Scientist: This site on a bacterial Archease domain-containing protein mixes hydrophobic side chains with acidic and basic ones, so an antibody has to cover greasy surface without stranding charges. Here are the sequences, numbered sequentially along each chain.

Target: MSFYESIDDITADAGIRVRGSSVEEVICKAILATFNEITNIEVIEPEEEYILEVRSSLPYSLADIINEALVLHESKGFVAKECHVLELKEHLLRVKLKGGRFDPAKNESRLVIKAATYHRLRLEKEDGSYVAEVIFDI

Starting antibody Fv: VH: QVQLVQSGAEVKKPGASVKVSCKASGYTFTGFAMHWVRQAPGQGLEWMGRINPYYGGTKYAPRLQDRVTMTRDTSTSTVYMELSSLRSEDTAVYYCARDNVLGFDYWGQGTTVTVSS VL: DVVMTQSPLSLPVTLGQPASISCKSSQSLENSSGNNGLNWFQQRPGQSPRRLIYWASNRDSGVPDRFSGSGSGTDFTLKISRVEAEDVGVYYCMQDLRRPYTFGQGTRLEIK

Backbone model:
Amino acid sequence: MSFYESIDDITADAGIRVRGSSVEEVICKAILATFNEITNIEVIEPEEEYILEVRSSLPYSLADIINEALVLHESKGFVAKECHVLELKEHLLRVKLKGGRFDPAKNESRLVIKAATYHRLRLEKEDGSYVAEVIFDI
Amino acid sequence: QVQLVQSGAEVKKPGASVKVSCKASGYTFTGFAMHWVRQAPGQGLEWMGRINPYYGGTKYAPRLQDRVTMTRDTSTSTVYMELSSLRSEDTAVYYCARDNVLGFDYWGQGTTVTVSS
Amino acid sequence: DVVMTQSPLSLPVTLGQPASISCKSSQSLENSSGNNGLNWFQQRPGQSPRRLIYWASNRDSGVPDRFSGSGSGTDFTLKISRVEAEDVGVYYCMQDLRRPYTFGQGTRLEIK
Repeated sequence: MSFYESIDDITADAGIRVRGSSVEEVICKAILATFNEITNIEVIEPEEEYILEVRSSLPYSLADIINEALVLHESKGFVAKECHVLELKEHLLRVKLKGGRFDPAKNESRLVIKAATYHRLRLEKEDGSYVAEVIFDI
Repeated sequence: QVQLVQSGAEVKKPGASVKVSCKASGYTFTGFAMHWVRQAPGQGLEWMGRINPYYGGTKYAPRLQDRVTMTRDTSTSTVYMELSSLRSEDTAVYYCARDNVLGFDYWGQGTTVTVSS
Repeated sequence: DVVMTQSPLSLPVTLGQPASISCKSSQSLENSSGNNGLNWFQQRPGQSPRRLIYWASNRDSGVPDRFSGSGSGTDFTLKISRVEAEDVGVYYCMQDLRRPYTFGQGTRLEIK
């Protein structure tokens, strides 16, 4: 069963929806879902590790941290497989990502994601859980 | 700068309804849940419910859910709280408060609703 | 509903002296990641509440460092290391882990 939902609604927006029992879990699921939209992360070996930090506030920091991860993907071929929130405060989100390098010969090419956007960006509490939605620029 | 500006004071009779507005500015309106909290004279704070401004979905405090309705207008960045079948104990200051998931970071200035016969 | 109980309800303090306010919840406020859904608000006379502390111990922007929050689970404390005249008002704890969100009764801080 998928840990997230793809968004492809009547407005032709592309994105993801994630749910979790904590804010930290939802942040990590959103990052990993972004990469799973790019390639199948199940087959990625977590051989590299990066710490990323943004100083914006939620929900904007969710898009901002995803965009920092996408910069790693573009510059180094990085694909996140594991995620841990190291610190979350009003003006600080710090995460640790473990993953590997995208190999065009071995890894599936799914979606090209240019950016996570602030359009329809949402993170909120829902019935004892949390929900986030992120819309991509593709 | 974030601002939440509420509508003016209301005087109502028992059995009537009141609709209070909260206009948001300085941030992406649809990115934050909006809550309503009330405070009776000389009393503490009571959470009334919240609305998801993008989808319009609501959750209400159980003891008010049959009388409260929350709506929003995304084109004006405004949320509304309507309380029906007013009673004297509904006399209170009504606040809107923005929730950034870490708590209520901004509050409106409050709207006094007085219910008297 | 989660019941939030504050003590004391009235807190007269001499200027420059410390103040301490207790908040106890009827259920644990700890989420699955170890953070506590406990907030502290200050309400000055005639004003809206203002967030002081979120997640039990994090000061909001612009809150003086003489304010500190501590505690976990069901027992929480707000401390003011040296009370100033501007600190007069009512202080509320609030839990936002479980709906309906609930507040303590409030603690009125006054200068002796």

Colleague: The structures and binding outcomes are all computed, and none is measured. I prefix antibody residues with VH or VL, and unprefixed residues are the target's. Each variant is built on the best design so far and compared with it.

Scientist: Good or bad for binding: VH T28→Y + VH Y55→N + VH L102→K?

Colleague: Very bad, by prediction. Originally, VH T28 hydrogen-bonds to Y60, VH Y55 to R120 and E133, and VH L102 rests against L58. The variant cannot be placed reliably on the target, so no single mutation can be blamed.

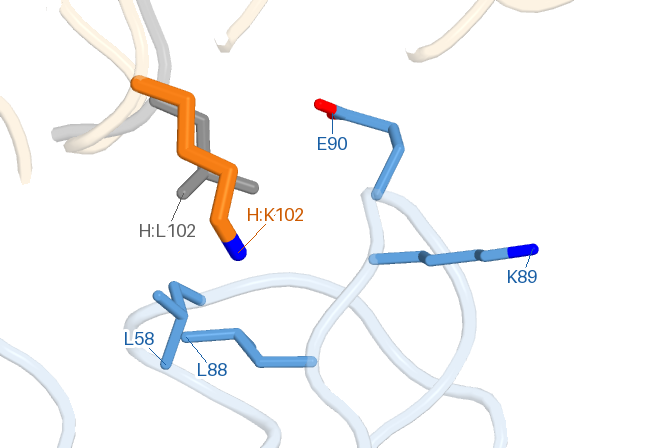
VH L102→K is laid onto the earlier pose near L58, L88, K89 and E90, with the old side chain gray, the new one orange and target residues blue. Throughout, dashed lines are the polar contacts of just the one model drawn; only those that persist from model to model count as bonds in the text.

Scientist: I'm considering ordering VH Y27→V + VH D99→R + VL D60→R. Does it bind better or worse?

Colleague: Far worse; predicted binding drops. Beforehand, VH Y27 grazes Y60, VH D99 grazes K125, and VL D60 sits near the similarly charged E90. Reversing that charge looks attractive, but there is no dependable structure to explain the result.

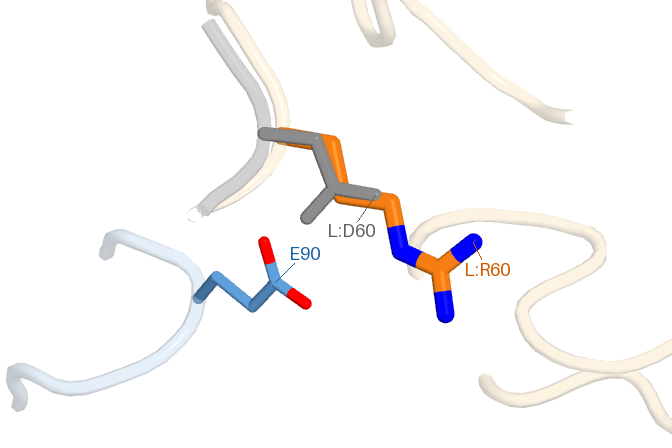
VL D60→R is shown with target E90.

Scientist: Is VH T28→M + VL Y54→R + VL R99→N a stronger binder or a weaker one?

Colleague: A weaker one, as modelled. VH M28 keeps the packing and backbone bond to Y60 but lacks threonine's side-chain bond. Framework residue VL 54 leaves E90 for the backbone of L88, and VL 99 trades its D127 salt bridge for a hydrogen bond. E90 also loses its hydrogen bond with VH N100 and its salt bridge with VL R51.

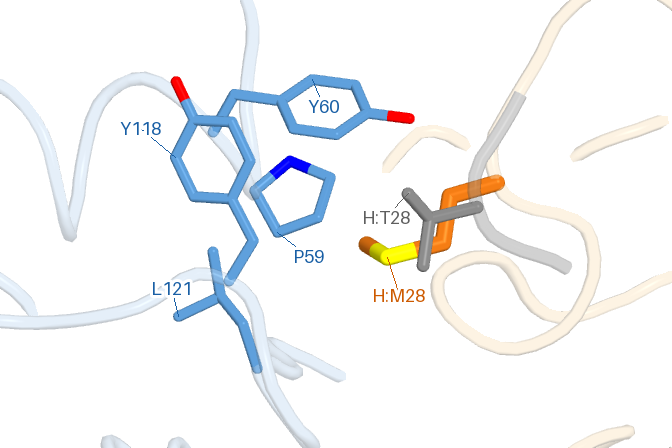
VH T28→M is shown with target P59, Y60, Y118 and L121.

Scientist: How does VH G31→R + VL Y54→L stack up?

Colleague: Far behind in predicted binding. In CDR-H1, the arginine lies against P59, Y60, Y118 and L121, where glycine made little contact. But VL L54 loses tyrosine's packing and hydrogen bond at E90, and VH N100 and VL R51 again let go. Those losses may outweigh the added packing.

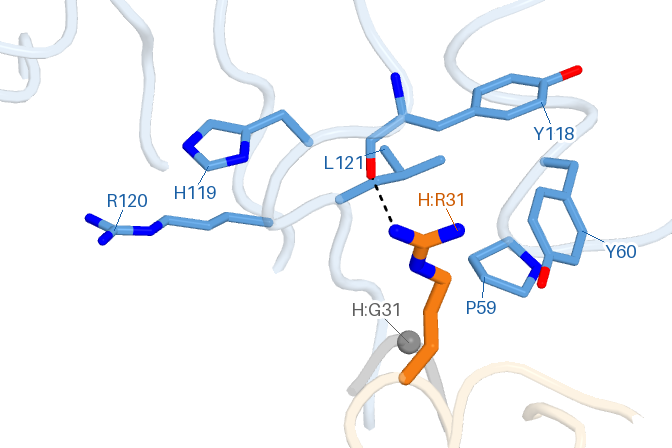
VH G31→R is shown with target P59, Y60, Y118 and L121.

Scientist: Will the target be bound less tightly after VH N100→H?

Colleague: Yes, less tightly, the prediction says. This CDR-H3 residue still hydrogen-bonds to E90, and now also touches L58 and bonds to its backbone. The contacts don't explain the drop, though the larger ring may fit awkwardly.

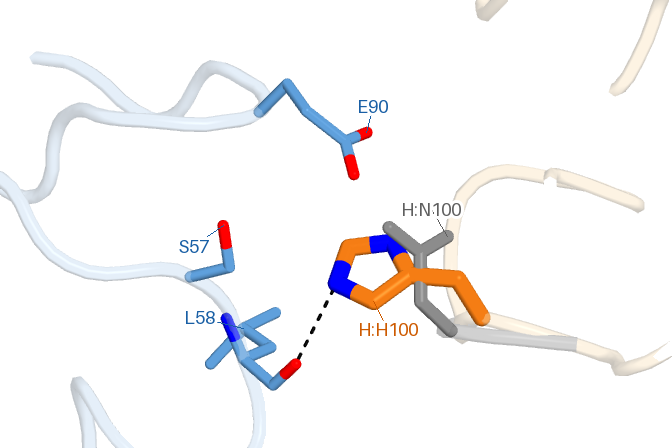
VH N100→H is shown with target S57, L58 and E90.

Scientist: Is VH F32→L good or bad for binding?

Colleague: Good, by prediction, and it replaces the starting design. Leucine keeps P59 but gives up Y60. Meanwhile, VH G31 gains a backbone-to-backbone hydrogen bond with L123, and VH L102 reaches E90. The smaller side chain may let CDR-H1 settle against the target's strand.

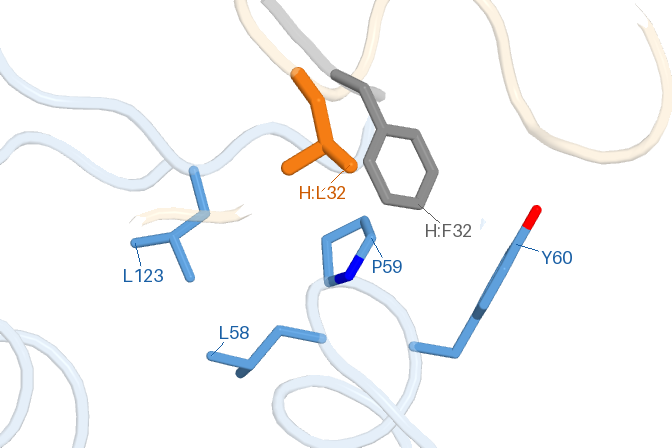
VH F32→L is shown with target L58, P59, Y60 and L123.

Scientist: Would VH G31→Y + VH Y55→L bind better or worse?

Colleague: Much worse, as computed. VH Y31 covers P59 and Y60 and bonds to the Y118 backbone, but forfeits the L123 bond. In CDR-H2, VH L55 loses tyrosine's hydrogen bonds, here to R17 and E133, and its packing against R122 and E133. Leucine plausibly suits that charged patch poorly.

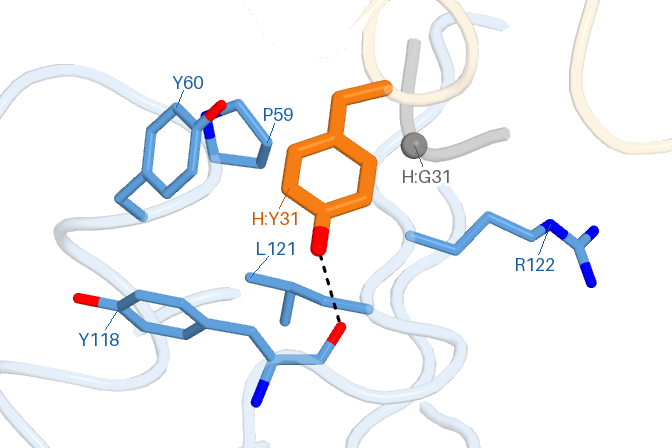
VH G31→Y is shown with target P59, Y60, Y118 and L121.

Scientist: Which describes VL N31→D + VL R99→Y, stronger or weaker?

Colleague: Stronger in the prediction, so both mutations carry forward. In CDR-L3, VL Y99 gives up arginine's salt bridge but stays against D127 and hydrogen-bonds to the K125 backbone. VL 31 only skims the target before and after, while nearby VL S33 gains contact with E24. Neither mutation can take the credit alone.

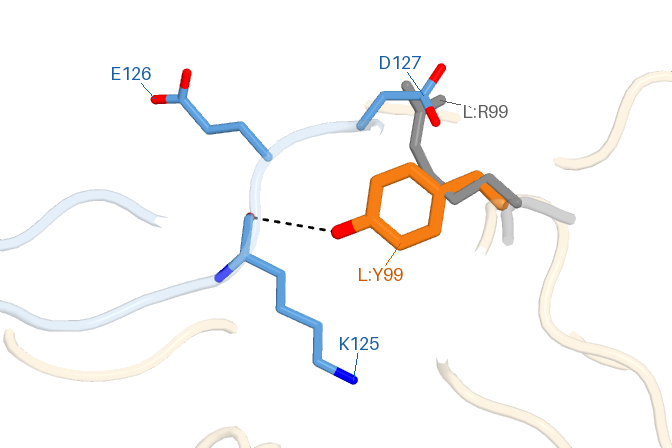
VL R99→Y is shown with target K125, E126 and D127.

Scientist: How does VH L102→E + VL S32→E + VL N58→Q compare with the best design so far?

Colleague: Far behind it on computed binding. VH 102 loses its packing against L58, L88 and E90, and E90 parts from VH N100 and VL R51. VL E32 loses serine's bond to S21 and sits near E25, while VL 58 loses a faint contact with K89. Both glutamates probably meet repulsion from the target's acids.

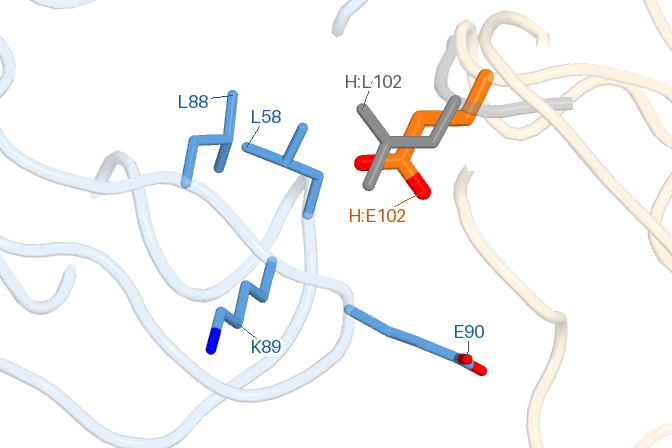
VH L102→E is shown with target L58, L88, K89 and E90.

Scientist: Does VH G31→I loosen the hold on the target?

Colleague: No, the predicted hold is about equal, and the mutation isn't kept. Isoleucine exchanges the L123 backbone bond for packing against P59, Y60 and L121. Salt bridges to E124 and K125 appear elsewhere, while VH T28 loses its backbone bond to Y60, so gains and losses may cancel.

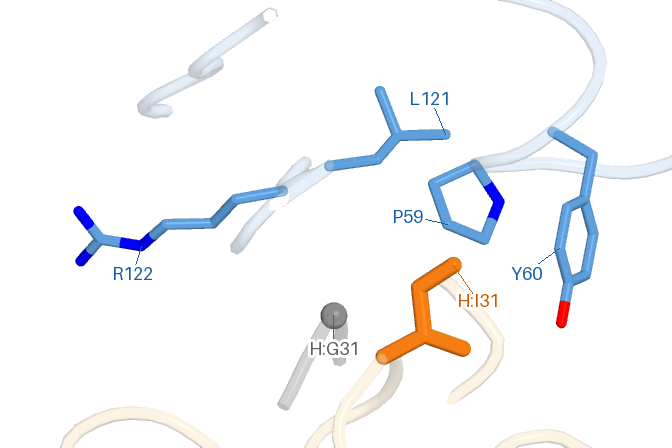
VH G31→I is shown with target P59, Y60, L121 and R122.

Scientist: Good or bad: VH G31→I + VH L32→F + VL L97→W?

Colleague: Good for predicted binding, and all three carry forward. VH I31 again swaps the L123 bond for hydrophobic packing, and the restored VH F32 regains Y60. VL L97 had no steady contact, whereas tryptophan lies against G128 and Y130, with a backbone-to-backbone bond to G128. That new surface may help, but its contribution isn't isolated.

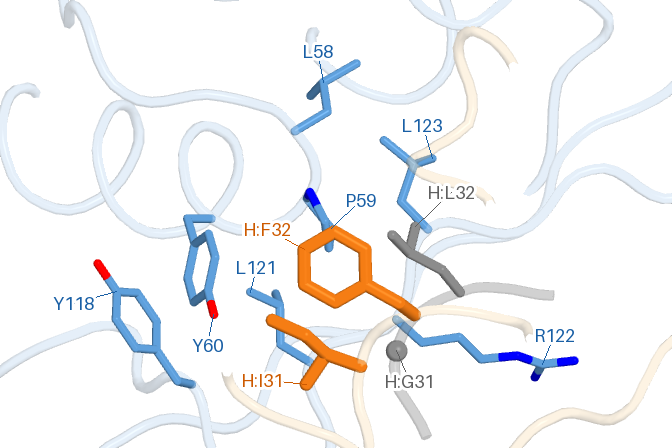
VH G31→I + VH L32→F is shown with target P59, Y60, L121 and L123.

Scientist: If I order VH D105→H, should I expect better or worse binding?

Colleague: Neither; expect about the same, so aspartate stays. Histidine removes a negative charge near E90 but hardly contacts that residue. Any relief may be offset by backbone bonds lost elsewhere, to K125 and S21.

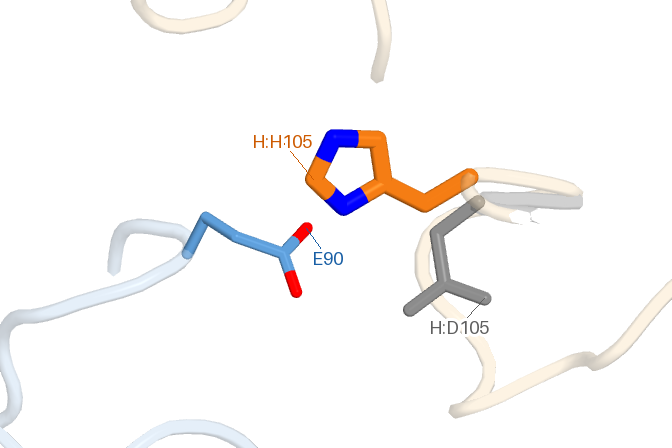
VH D105→H is shown with target E90.

Scientist: Is VH I31→V + VH Y55→L + VH L102→E stronger or weaker?

Colleague: Weaker, as modelled. Valine keeps isoleucine's partners, but VH L55 loses the bonds to R120 and E133. VH E102 still meets L58, yet E90 again separates from VH N100 and VL R51. The latter two mutations are therefore the likelier causes.

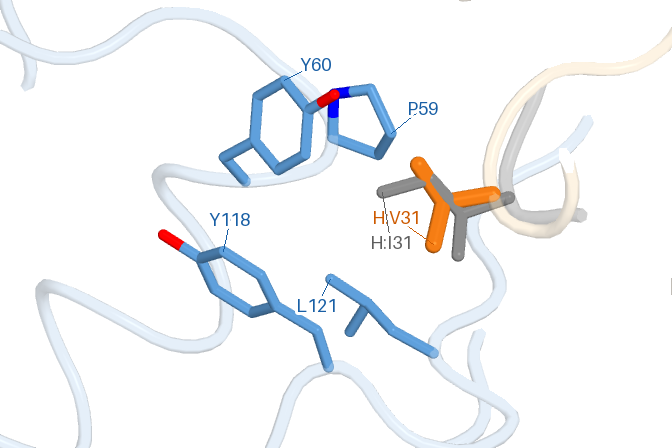
VH I31→V is shown with target P59, Y60, Y118 and L121.

Scientist: How does VL Y99→N stack up?

Colleague: Roughly level in predicted binding, and tyrosine stays. Asparagine keeps the packing and backbone bond to D127 while dropping K125 and E126. That suggests the ring's extra contacts are dispensable here.

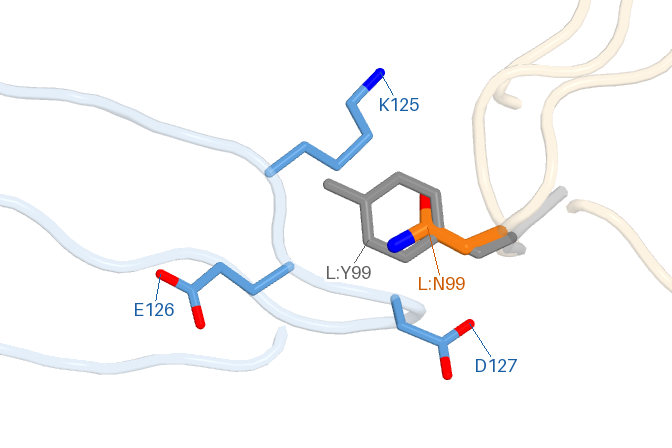
VL Y99→N is shown with target K125, E126 and D127.

Scientist: Will the target be bound less tightly after VH D105→E + VL S32→T?

Colleague: No, about equally tightly by prediction, and neither is kept. VH E105 leaves a negative charge near E90. In CDR-L1, VL T32 makes fewer hydrogen bonds than serine but still sits against S21 and bonds to its backbone, which apparently suffices.

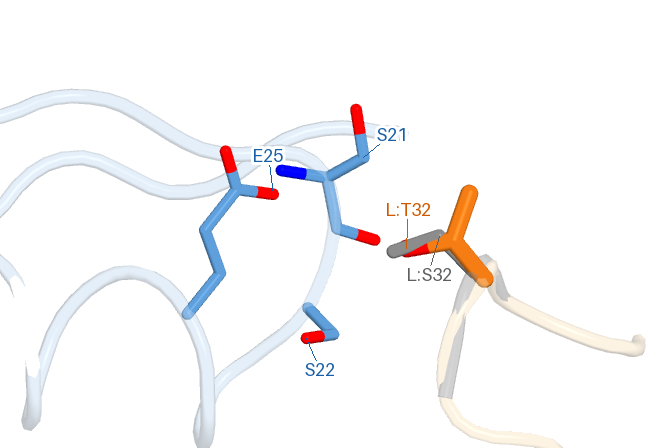
VL S32→T is shown with target S21, S22 and E25.

Scientist: Is VH N100→G good or bad for binding?

Colleague: Neither, as computed, so asparagine stays. Glycine loses the E90 hydrogen bond and only brushes L58, while VH D99 gains a salt bridge with K125 and VH V101 shifts from Y130 to L58. The lost bond seems minor or compensated.

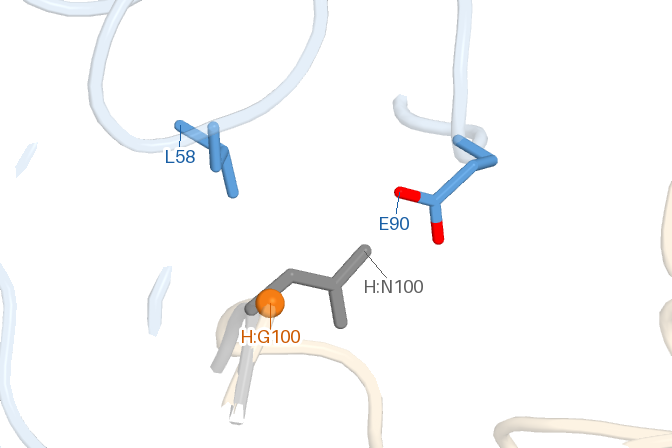
VH N100→G is shown with target L58 and E90.

Scientist: Which design is best overall?

Colleague: The one carrying VH G31→I + VL N31→D + VL L97→W + VL R99→Y, with VH 32 back at phenylalanine. It is predicted to bind far better than the start, and its modelled interface is confident.

Final design: VH: QVQLVQSGAEVKKPGASVKVSCKASGYTFTIFAMHWVRQAPGQGLEWMGRINPYYGGTKYAPRLQDRVTMTRDTSTSTVYMELSSLRSEDTAVYYCARDNVLGFDYWGQGTTVTVSS VL: DVVMTQSPLSLPVTLGQPASISCKSSQSLEDSSGNNGLNWFQQRPGQSPRRLIYWASNRDSGVPDRFSGSGSGTDFTLKISRVEAEDVGVYYCMQDWRYPYTFGQGTRLEIK

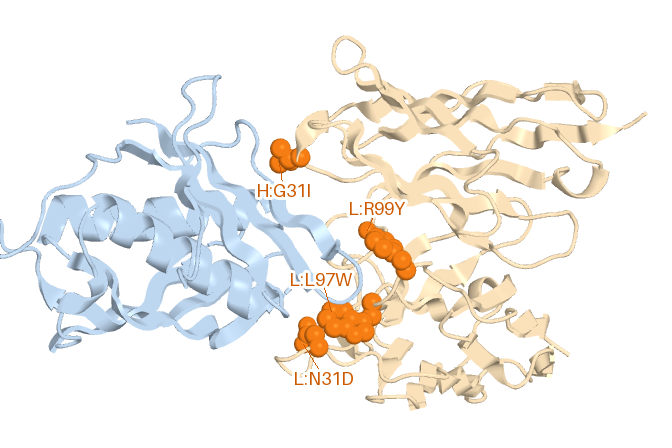
The whole final complex has the target in pale blue, the binder in pale orange and the side chains that differ from the start as orange spheres.

Scientist: What does this target want from a binder?

Colleague: The predictions favor hydrophobic cover for P59 and Y60 from VH I31 and VH F32, although leucine at VH 32 does better in the starting background. They also favor VH L102 against L58 and a large aromatic at VL 97 against G128 and Y130.

Around that packing, they favor hydrogen-bonding side chains: VH T28 at Y60, VH Y55 at R120 and E133, serine or threonine at VL 32 for S21, and VL Y54 at E90, alongside the VL R51 salt bridge. VL 99 accepts tyrosine or asparagine against D127, and VH 105 is tolerant.

They disfavor histidine at VH 100, and combinations that remove the VH 55 or VL 54 tyrosine or put glutamate at VH 102 or VL 32. Most of these preferences come from grouped mutations, so they are less certain for any one residue.